Side-chain replacements in a nanobody directed at an AA1-like domain

The most distinctive residue of the site was a tryptophan in a loop of the target, an AA1-like domain-containing protein from Pleosporales. In the starting model, side chains from the nanobody's CDR1, CDR2 and framework gathered around its ring. All structures and binding outcomes described here came from computation, and none was measured.

Target sequence: MQFSTILASTVLAFATGITAAPTPGQVTLRIFNDQSGINSEATIAADGKPNYITTIFANTAIGNAGFVGTSAQLVQFSDTTKCTLVNQNGWNWTIELDGRSKNFADLDGDVTKPIPTWIGGFTFQCSQA

Starting nanobody sequence: QVQLVESGGGSVQAGGSLRLSCVASGDTSRIRTVGWFRQAPGKEREGVAALRLVSGITYYADSVKGRFTVSLDNAKNTVYLQMNSLKPEDTALYYCAAAKSPIRGTDLLNKYDYWGQGTQVTVSA

Structure prediction before any mutation:
């Protein structure tokens, strides 16, 4: 569908047998629920555009269990990757992640106690240099 | 730079109710906890209630459990303190405070980064 065209353009730019960068500008986020043991991943373009968690985690273990997590981790990224998880339900508080020093965050921010947090109202967005 | 403005204070008879509001403005993106504190004349400021914004977990001082409820109105950037069954001992200047850290419990004043000016609650016998 839409991603195949983008990937084809990238592949055509490197149509030879080099290790093509089949994911230039992509970031993968893993959401964990440490109480249930469930986790799953979603991949987005690092184009700065917001992505609803309910969309990108649809039909994943986290989504099928109701969009509840305790922590988040960047699992595919570059050193220049900068991401936020943004609460779209008022106050607009954010959780920052980056590819250099902060690729993991507790969603509630209390690193000593993982607390289940509903993230269905969040967006995830990333950019990179 | 977060500004907090309390409102809703006033005078009420014992057994009555009041609802305090704390409206936040400015860059709230790093706020994690909102707390309510009070200070009666001649006493030290004490924690009353706290709300963790991300998880929704609440904490209450023992003296107010079952009578006070903290809640969040995301659409208005507002945290409420509903105070029911008020007693003369609840008379105090009530403050809203916000912290950039997640806070457990009600009594960690030094962890709060932003404070409102307070709203007076007076409960007559």
């Amino acid at each position: 569908m839409q991603f195949s065209t983008i990937l084809a353009s990238t592949v055509l730019a490197f149509a030879t047998g080099i290790t093509a960068a089949p994911t230039p500008g992509q970031v993968t986020l893993r959401i964990f629920n440490d109480q249930s043991g469930i986790n799953s991943e979603a991949t987005i373009a690092a184009d700065g555009k917001p992505n609803y968690i309910t969309t990108i985690f649809a039909n994943t273990a986290i989504g099928n269990a109701g969009f509840v997590g305790t922590s988040a981790q960047l699992v595919q990224f570059s050193d220049t990757t900068k991401c936020t998880l943004v609460n779209q339900n008022g106050w607009n508080w954010t959780i920052e992640l980056d590819g250099r020093s902060k690729n993991f965050a507790d969603l509630d921010g209390d690193v000593t106690k993982p607390i289940p947090t509903w993230i269905g109202g969040f967006t995830f967005q990333c950019s990179q240099a | 730079q977060v500004q907090l403005v309390e409102s809703g204070g006033g005078s009420v008879q014992a057994g009555g109710s009041l609802r305090l509001s704390c409206v936040a403005s400015g860059d709230t993106s790093r706020i994690r906890t909102v707390g309510w504190f009070r200070q009666a004349p001649g006493k030290e400021r004490e924690g009353v209630a706290a709300l963790r914004l991300v998880s929704g977990i609440t904490y209450y001082a023992d003296s107010v459990k079952g009578r006070f409820t903290v809640s969040l109105d995301n659409a208005k950037n507002t945290v409420y303190l509903q105070m029911n069954s008020l007693k003369p001992e609840d008379t105090a200047l009530y403050y809203c405070a916000a912290a950039k850290s997640p806070i457990r419990g009600t009594d960690l004043l030094n962890k709060y980064d932003y404070w409102g000016q307070g709203t007076q609650v007076t409960v007559s016998a």

Residues were numbered sequentially along each chain, not by an antibody scheme. The tryptophan, the target's Trp91, was surrounded by the binder's Ala24, Thr28, Ile31, Val34, Leu53, Leu72, Asn77 and Val79. Just beyond it along the target lay Trp93 and the strand residue Thr94. A second target loop presented the acidic Asp108 and Asp110 to CDR2 and CDR3. Each variant was made from the best design so far and compared with it.

The first variant had lysine in place of Ser55, a CDR2 residue that rested against the target's Asp108 and hydrogen-bonded to it. The replacement was expected to weaken binding, and the complex could not be modelled reliably. Although lysine complements aspartate in charge, its long side chain may have been unable to reproduce so close a contact.

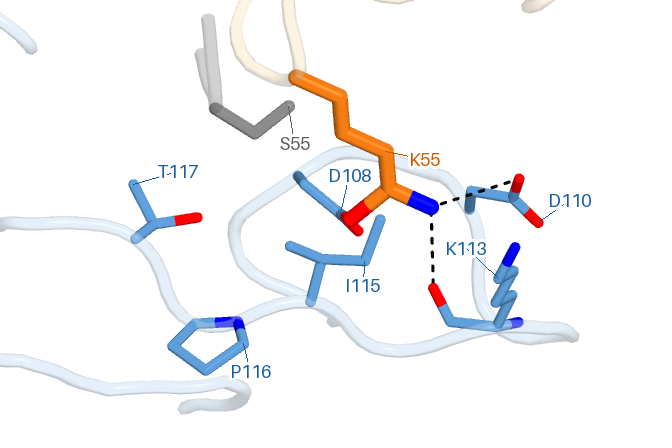
Lysine in place of Ser55 near the target's Asp108 and Ile115, with the old side chain gray, the new one orange and target residues blue. Here and below, any dashes link polar atoms that lie close in one sampled model; some don't hold up in repeat predictions, and the text doesn't count them.

Tryptophan was then put in place of Ser29 in CDR1, whose backbone hydrogen-bonded to the backbone of the target's Thr94. Once this replacement was made, the predicted interaction was undermined, and no dependable arrangement of the chains emerged. The bond did not involve the serine side chain, but a bulky ring could have kept the backbones apart.

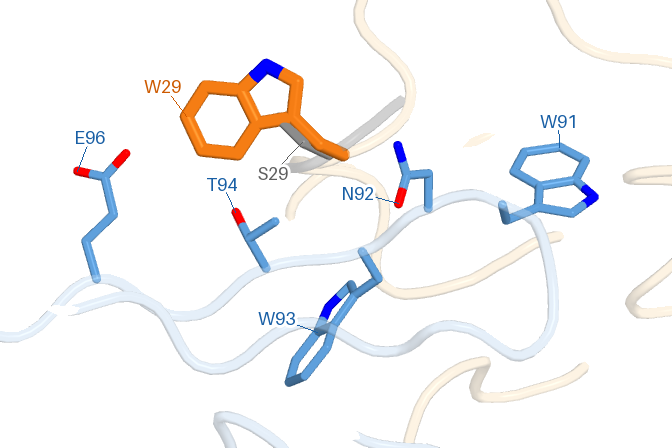
Tryptophan in place of Ser29, with the target's Asn92, Trp93 and Thr94.

Tyrosine in place of Val54 altered a CDR2 residue that lay against the target's Trp93 and Thr117. The predicted effect was a probable impairment, with the binder's position left uncertain. The space occupied by valine may have been too confined for a phenol ring.

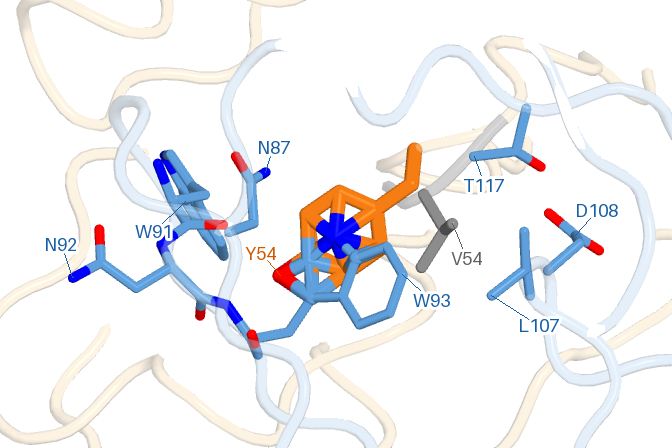
Tyrosine in place of Val54, with the target's Trp93, Leu107, Asp108 and Thr117.

The next variant carried tyrosine in place of Arg52, the CDR2 residue that formed salt bridges with the target's Asp108 and Asp110. In comparison to the best design so far, it showed a loss of predicted affinity and could not be placed with confidence. Tyrosine can donate a hydrogen bond, but it lacks the positive charge that presumably suited these neighbouring carboxylates.

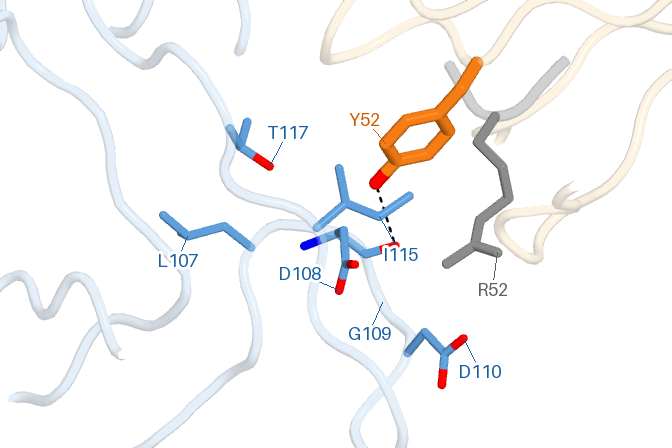
Tyrosine in place of Arg52, with the target's Asp108, Gly109 and Asp110.

Leucine in place of Arg52 exchanged the same salt-bridging residue for a purely aliphatic one. This weakened modelled binding, again without a reliable complex. Since an aromatic and an aliphatic substitute fared alike, the missing charge was the simplest explanation.

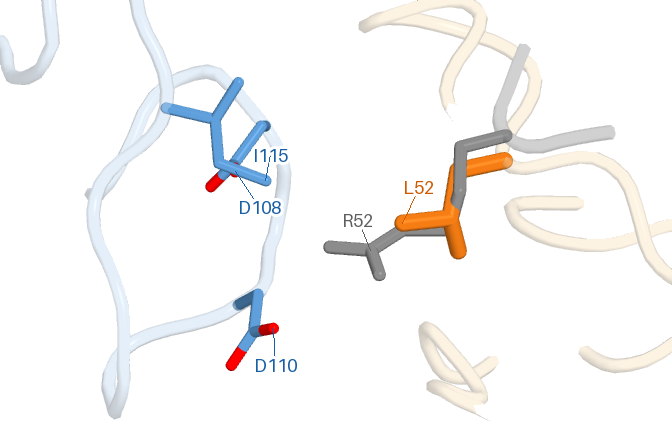
Leucine in place of Arg52, with the target's Asp108, Asp110 and Ile115.

Tyrosine in place of Ser29 was combined with leucine in place of Arg104. The serine made the backbone bond to Thr94, while the arginine, in CDR3, formed a salt bridge with the target's Asp110, hydrogen-bonded to Thr112 and leaned on Lys113. Weaker binding was computed for the pair, and its binding mode was unresolved. Either crowding beside the strand or loss of the arginine's polar bonds could have been responsible.

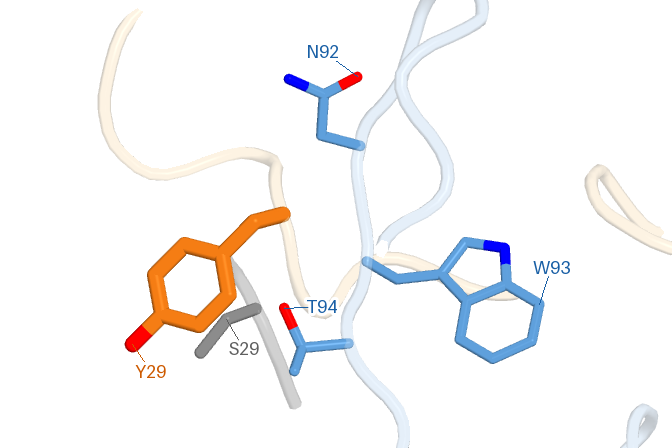
Tyrosine in place of Ser29, with the target's Asn92, Trp93 and Thr94.

Glutamate in place of Val54 brought a charge to the position touching the target's Trp93 and Thr117. It was expected to weaken binding, and the model gave no trustworthy contacts. A carboxylate was probably a poor match for an aromatic surface with the acidic Asp108 nearby.

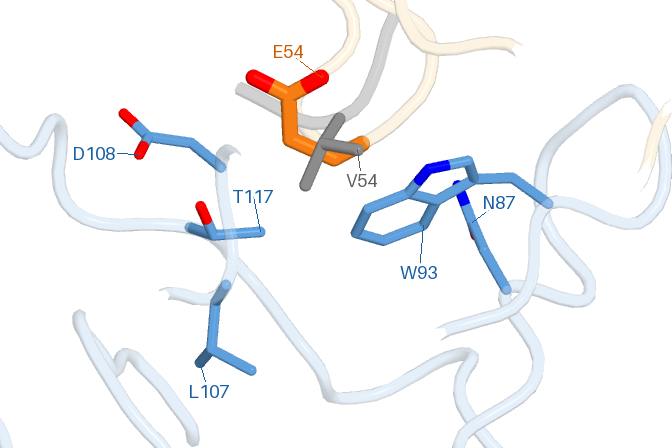
Glutamate in place of Val54, with the target's Trp93, Leu107 and Asp108.

Another variant had tyrosine in place of Ser55, the hydrogen-bond partner of the target's Asp108. With this replacement made, the predicted interaction was undermined and the docking became uncertain. Tyrosine retains a hydroxyl but holds it much farther from the backbone, perhaps too far to serve the same aspartate.

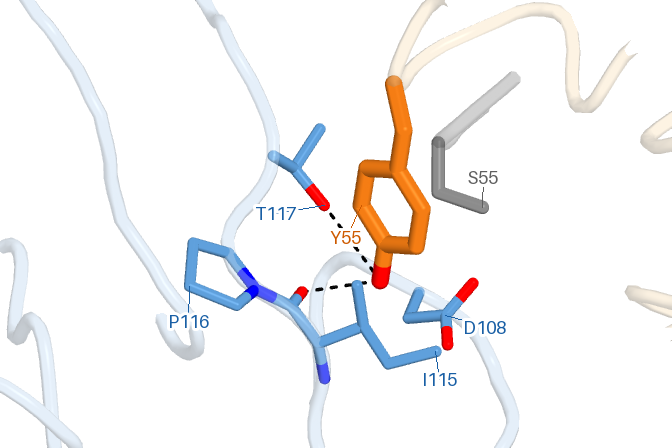
Tyrosine in place of Ser55, with the target's Asp108, Ile115 and Thr117.

Phenylalanine in place of Leu53 enlarged a CDR2 side chain that touched the target's Trp91. The prediction was a probable impairment, with no well-defined complex. Aromatic rings often pack well together, but there may have been little room for another beside this tryptophan.

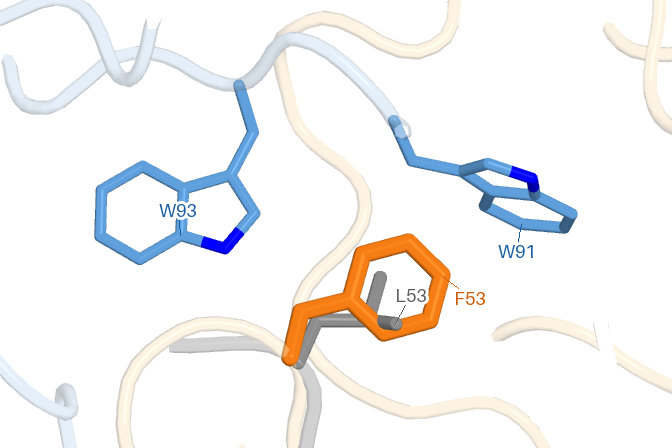
Phenylalanine in place of Leu53, with the target's Trp91 and Trp93.

Glycine in place of Ser55 removed the side chain that met the target's Asp108. Relative to the best design so far, this variant lost predicted affinity, and its orientation on the target was unclear. Taken with lysine and tyrosine, the result suggested that the position needed both small size and a hydrogen-bonding group.

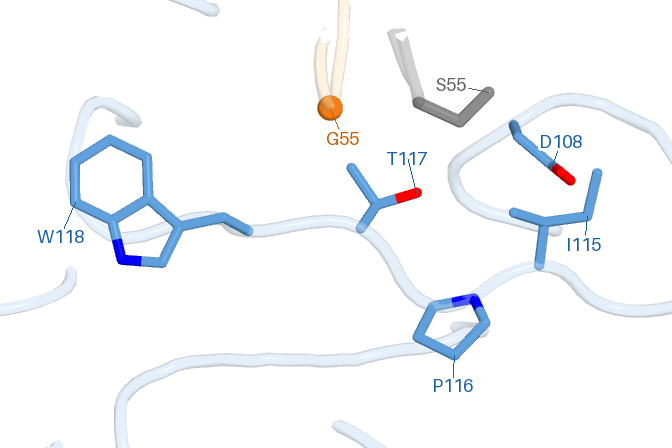
Glycine in place of Ser55, with the target's Asp108, Ile115 and Thr117.

Alanine in place of Leu53 was paired with serine in place of Arg104, shortening both a neighbour of the target's Trp91 and the residue that reached Asp110, Thr112 and Lys113. Together they weakened modelled binding and left no credible arrangement of the chains. Both variants lacking Arg104 had thus fared worse, but each carried a second replacement, so the arginine's own contribution was not established.

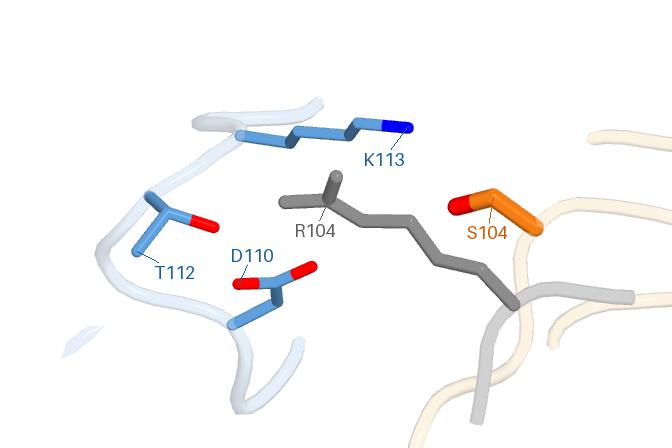
Serine in place of Arg104, with the target's Asp110, Thr112 and Lys113.

Threonine in place of Leu53 set a shorter, polar, beta-branched residue where leucine had met the target's Trp91. Weaker binding was computed. The complex was too uncertain to show whether the cause lay in lost packing or in branching close to the backbone.

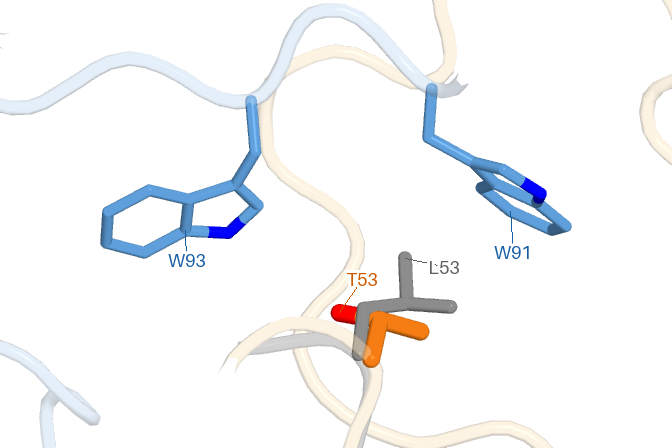
Threonine in place of Leu53, with the target's Trp91 and Trp93.

Tyrosine in place of Val54 was next combined with asparagine in place of Pro102. The valine touched the target's Trp93 and Thr117, and the CDR3 proline lay against Gly109 and Asp110. The combination was expected to weaken binding and could not be docked reliably. The tyrosine had been unfavourable alone, so little could be concluded about the proline.

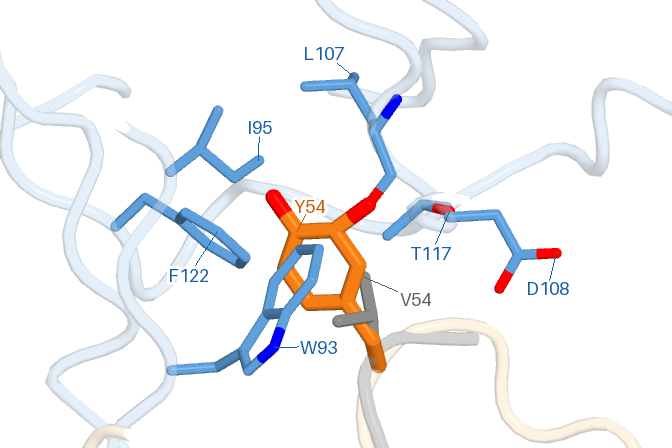
Tyrosine in place of Val54, with the target's Trp93, Ile95, Leu107 and Phe122.

Leucine in place of Ile31 was introduced together with isoleucine in place of Val54. The former position, in CDR1, touched the target's Trp91, and the latter Trp93 and Thr117. Once both replacements were made, the predicted interaction was greatly strengthened, and this variant became the best design so far. Leu31 kept the contact with Trp91, while Ile54 lay against Trp93 and Asp108. Elsewhere, the binder's Ser55 gained contact with Ile115, and the framework residues Leu72 and Asn74 with Trp93. These modest changes of aliphatic shape appeared to let the surfaces fit more closely, although this comparison could not divide the credit.

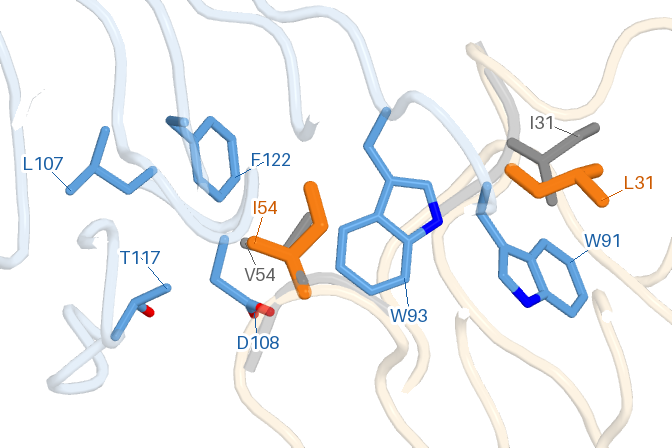
Isoleucine in place of Val54 and leucine in place of Ile31, with the target's Trp91, Trp93 and Asp108.

Valine was then put back in place of Ile54, which touched the target's Trp93 and Asp108, while Leu31 was retained. The predicted effect was a large impairment, so isoleucine was kept. Valine reached the same target residues, but the binder's Asn74 lost a contact with Trp91. Isoleucine therefore mattered in this background, perhaps because its extra methylene filled space beside Trp93, though the contacts hardly explained the size of the effect.

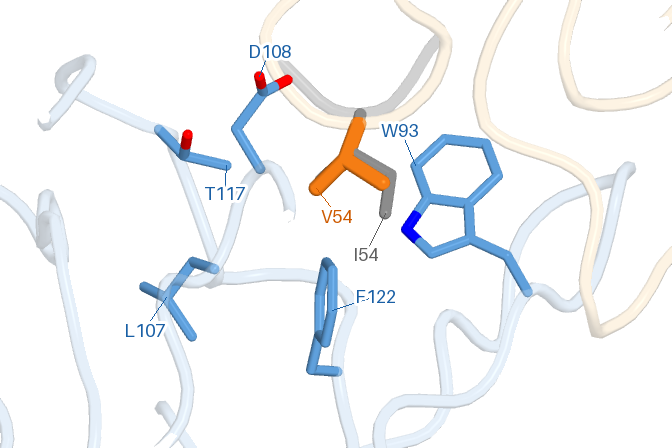
Valine in place of Ile54, with the target's Trp93, Leu107, Asp108 and Phe122.

A further variant had glycine in place of Pro102 and aspartate in place of the binder's Lys111, both in CDR3. The proline rested on the target's Gly109 and Asp110, whereas the lysine made no consistent contact. Compared with the best design so far, the variant showed a large loss of predicted affinity and no settled binding mode. Glycine may have loosened the loop, or the charge reversal may have been unfavourable against an acidic site; the two effects were not separated.

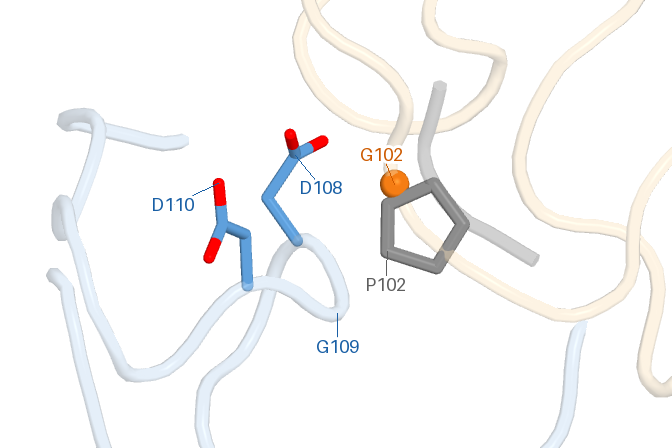
Glycine in place of Pro102, with the target's Asp108, Gly109 and Asp110.

Serine in place of Leu53 changed a residue that by now touched both Trp91 and Trp93 of the target. This strengthened modelled binding, and the variant was carried forward as the best design so far. Ser53 kept the contact with Trp93 and gave up that with Trp91, so added packing at this position did not explain the gain. A small, unbranched residue may have eased crowding, which would fit the results with phenylalanine and threonine. Alanine had fared worse too, but only alongside the loss of Arg104, and all three had been tested before Leu31 and Ile54 were present.

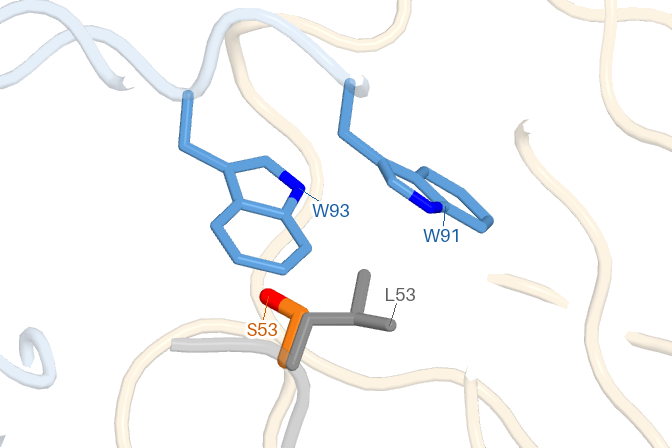
Serine in place of Leu53, with the target's Trp91 and Trp93.

Tryptophan in place of Arg32 was combined with glutamate in place of Arg52. In CDR1, Arg32 hydrogen-bonded to the backbone of the target's Thr94, while Arg52 lay against Asp108 and formed salt bridges with it and Asp110. Much weaker binding was computed, with no reliable complex, and neither replacement was kept. Glutamate would probably have been repelled by the aspartates, in line with the earlier losses at position 52, but the tryptophan may also have contributed.

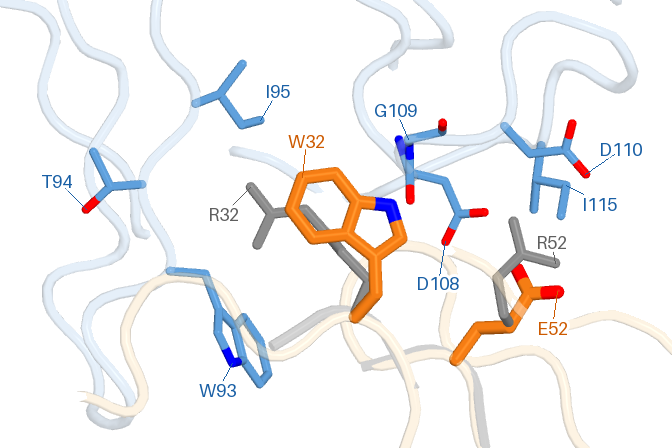
Tryptophan in place of Arg32 and glutamate in place of Arg52, laid onto the earlier design's pose, with the target's Thr94, Asp108 and Asp110.

The best design overall carried leucine in place of Ile31, serine in place of Leu53 and isoleucine in place of Val54. It was predicted to bind far better than the starting nanobody, although its interface was modelled with only moderate confidence.

Final nanobody sequence: QVQLVESGGGSVQAGGSLRLSCVASGDTSRLRTVGWFRQAPGKEREGVAALRSISGITYYADSVKGRFTVSLDNAKNTVYLQMNSLKPEDTALYYCAAAKSPIRGTDLLNKYDYWGQGTQVTVSA

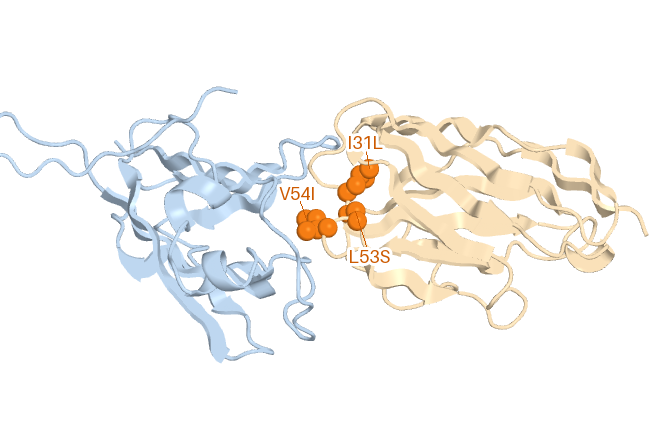
The whole final complex, with the target pale blue, the binder pale orange and the side chains that differ from the start as orange spheres.

Overall, the predictions favoured a binder that enclosed the target's Trp91 with compact, largely aliphatic side chains, including Leu31, Val34 and the framework residues Ala24, Leu72 and Val79. Beside Trp93 they favoured isoleucine at binder position 54, where it finally also touched Ile95, and, in that setting, serine at 53. The backbone of the target's Thr94 was engaged by Ser29 and Arg32. At the acidic loop, they favoured the positive charge of Arg52 facing Asp108 and Asp110, and the short hydroxyl side chain of Ser55 at Asp108. Pro102 and Arg104 completed this part of the interface, although neither was tested alone. The changes to avoid, by the same predictions, were aromatic rings at binder positions 29 and 52 to 55, a negative charge at 54, loss of the positive charge at 52, and either lengthening or removing the side chain at 55.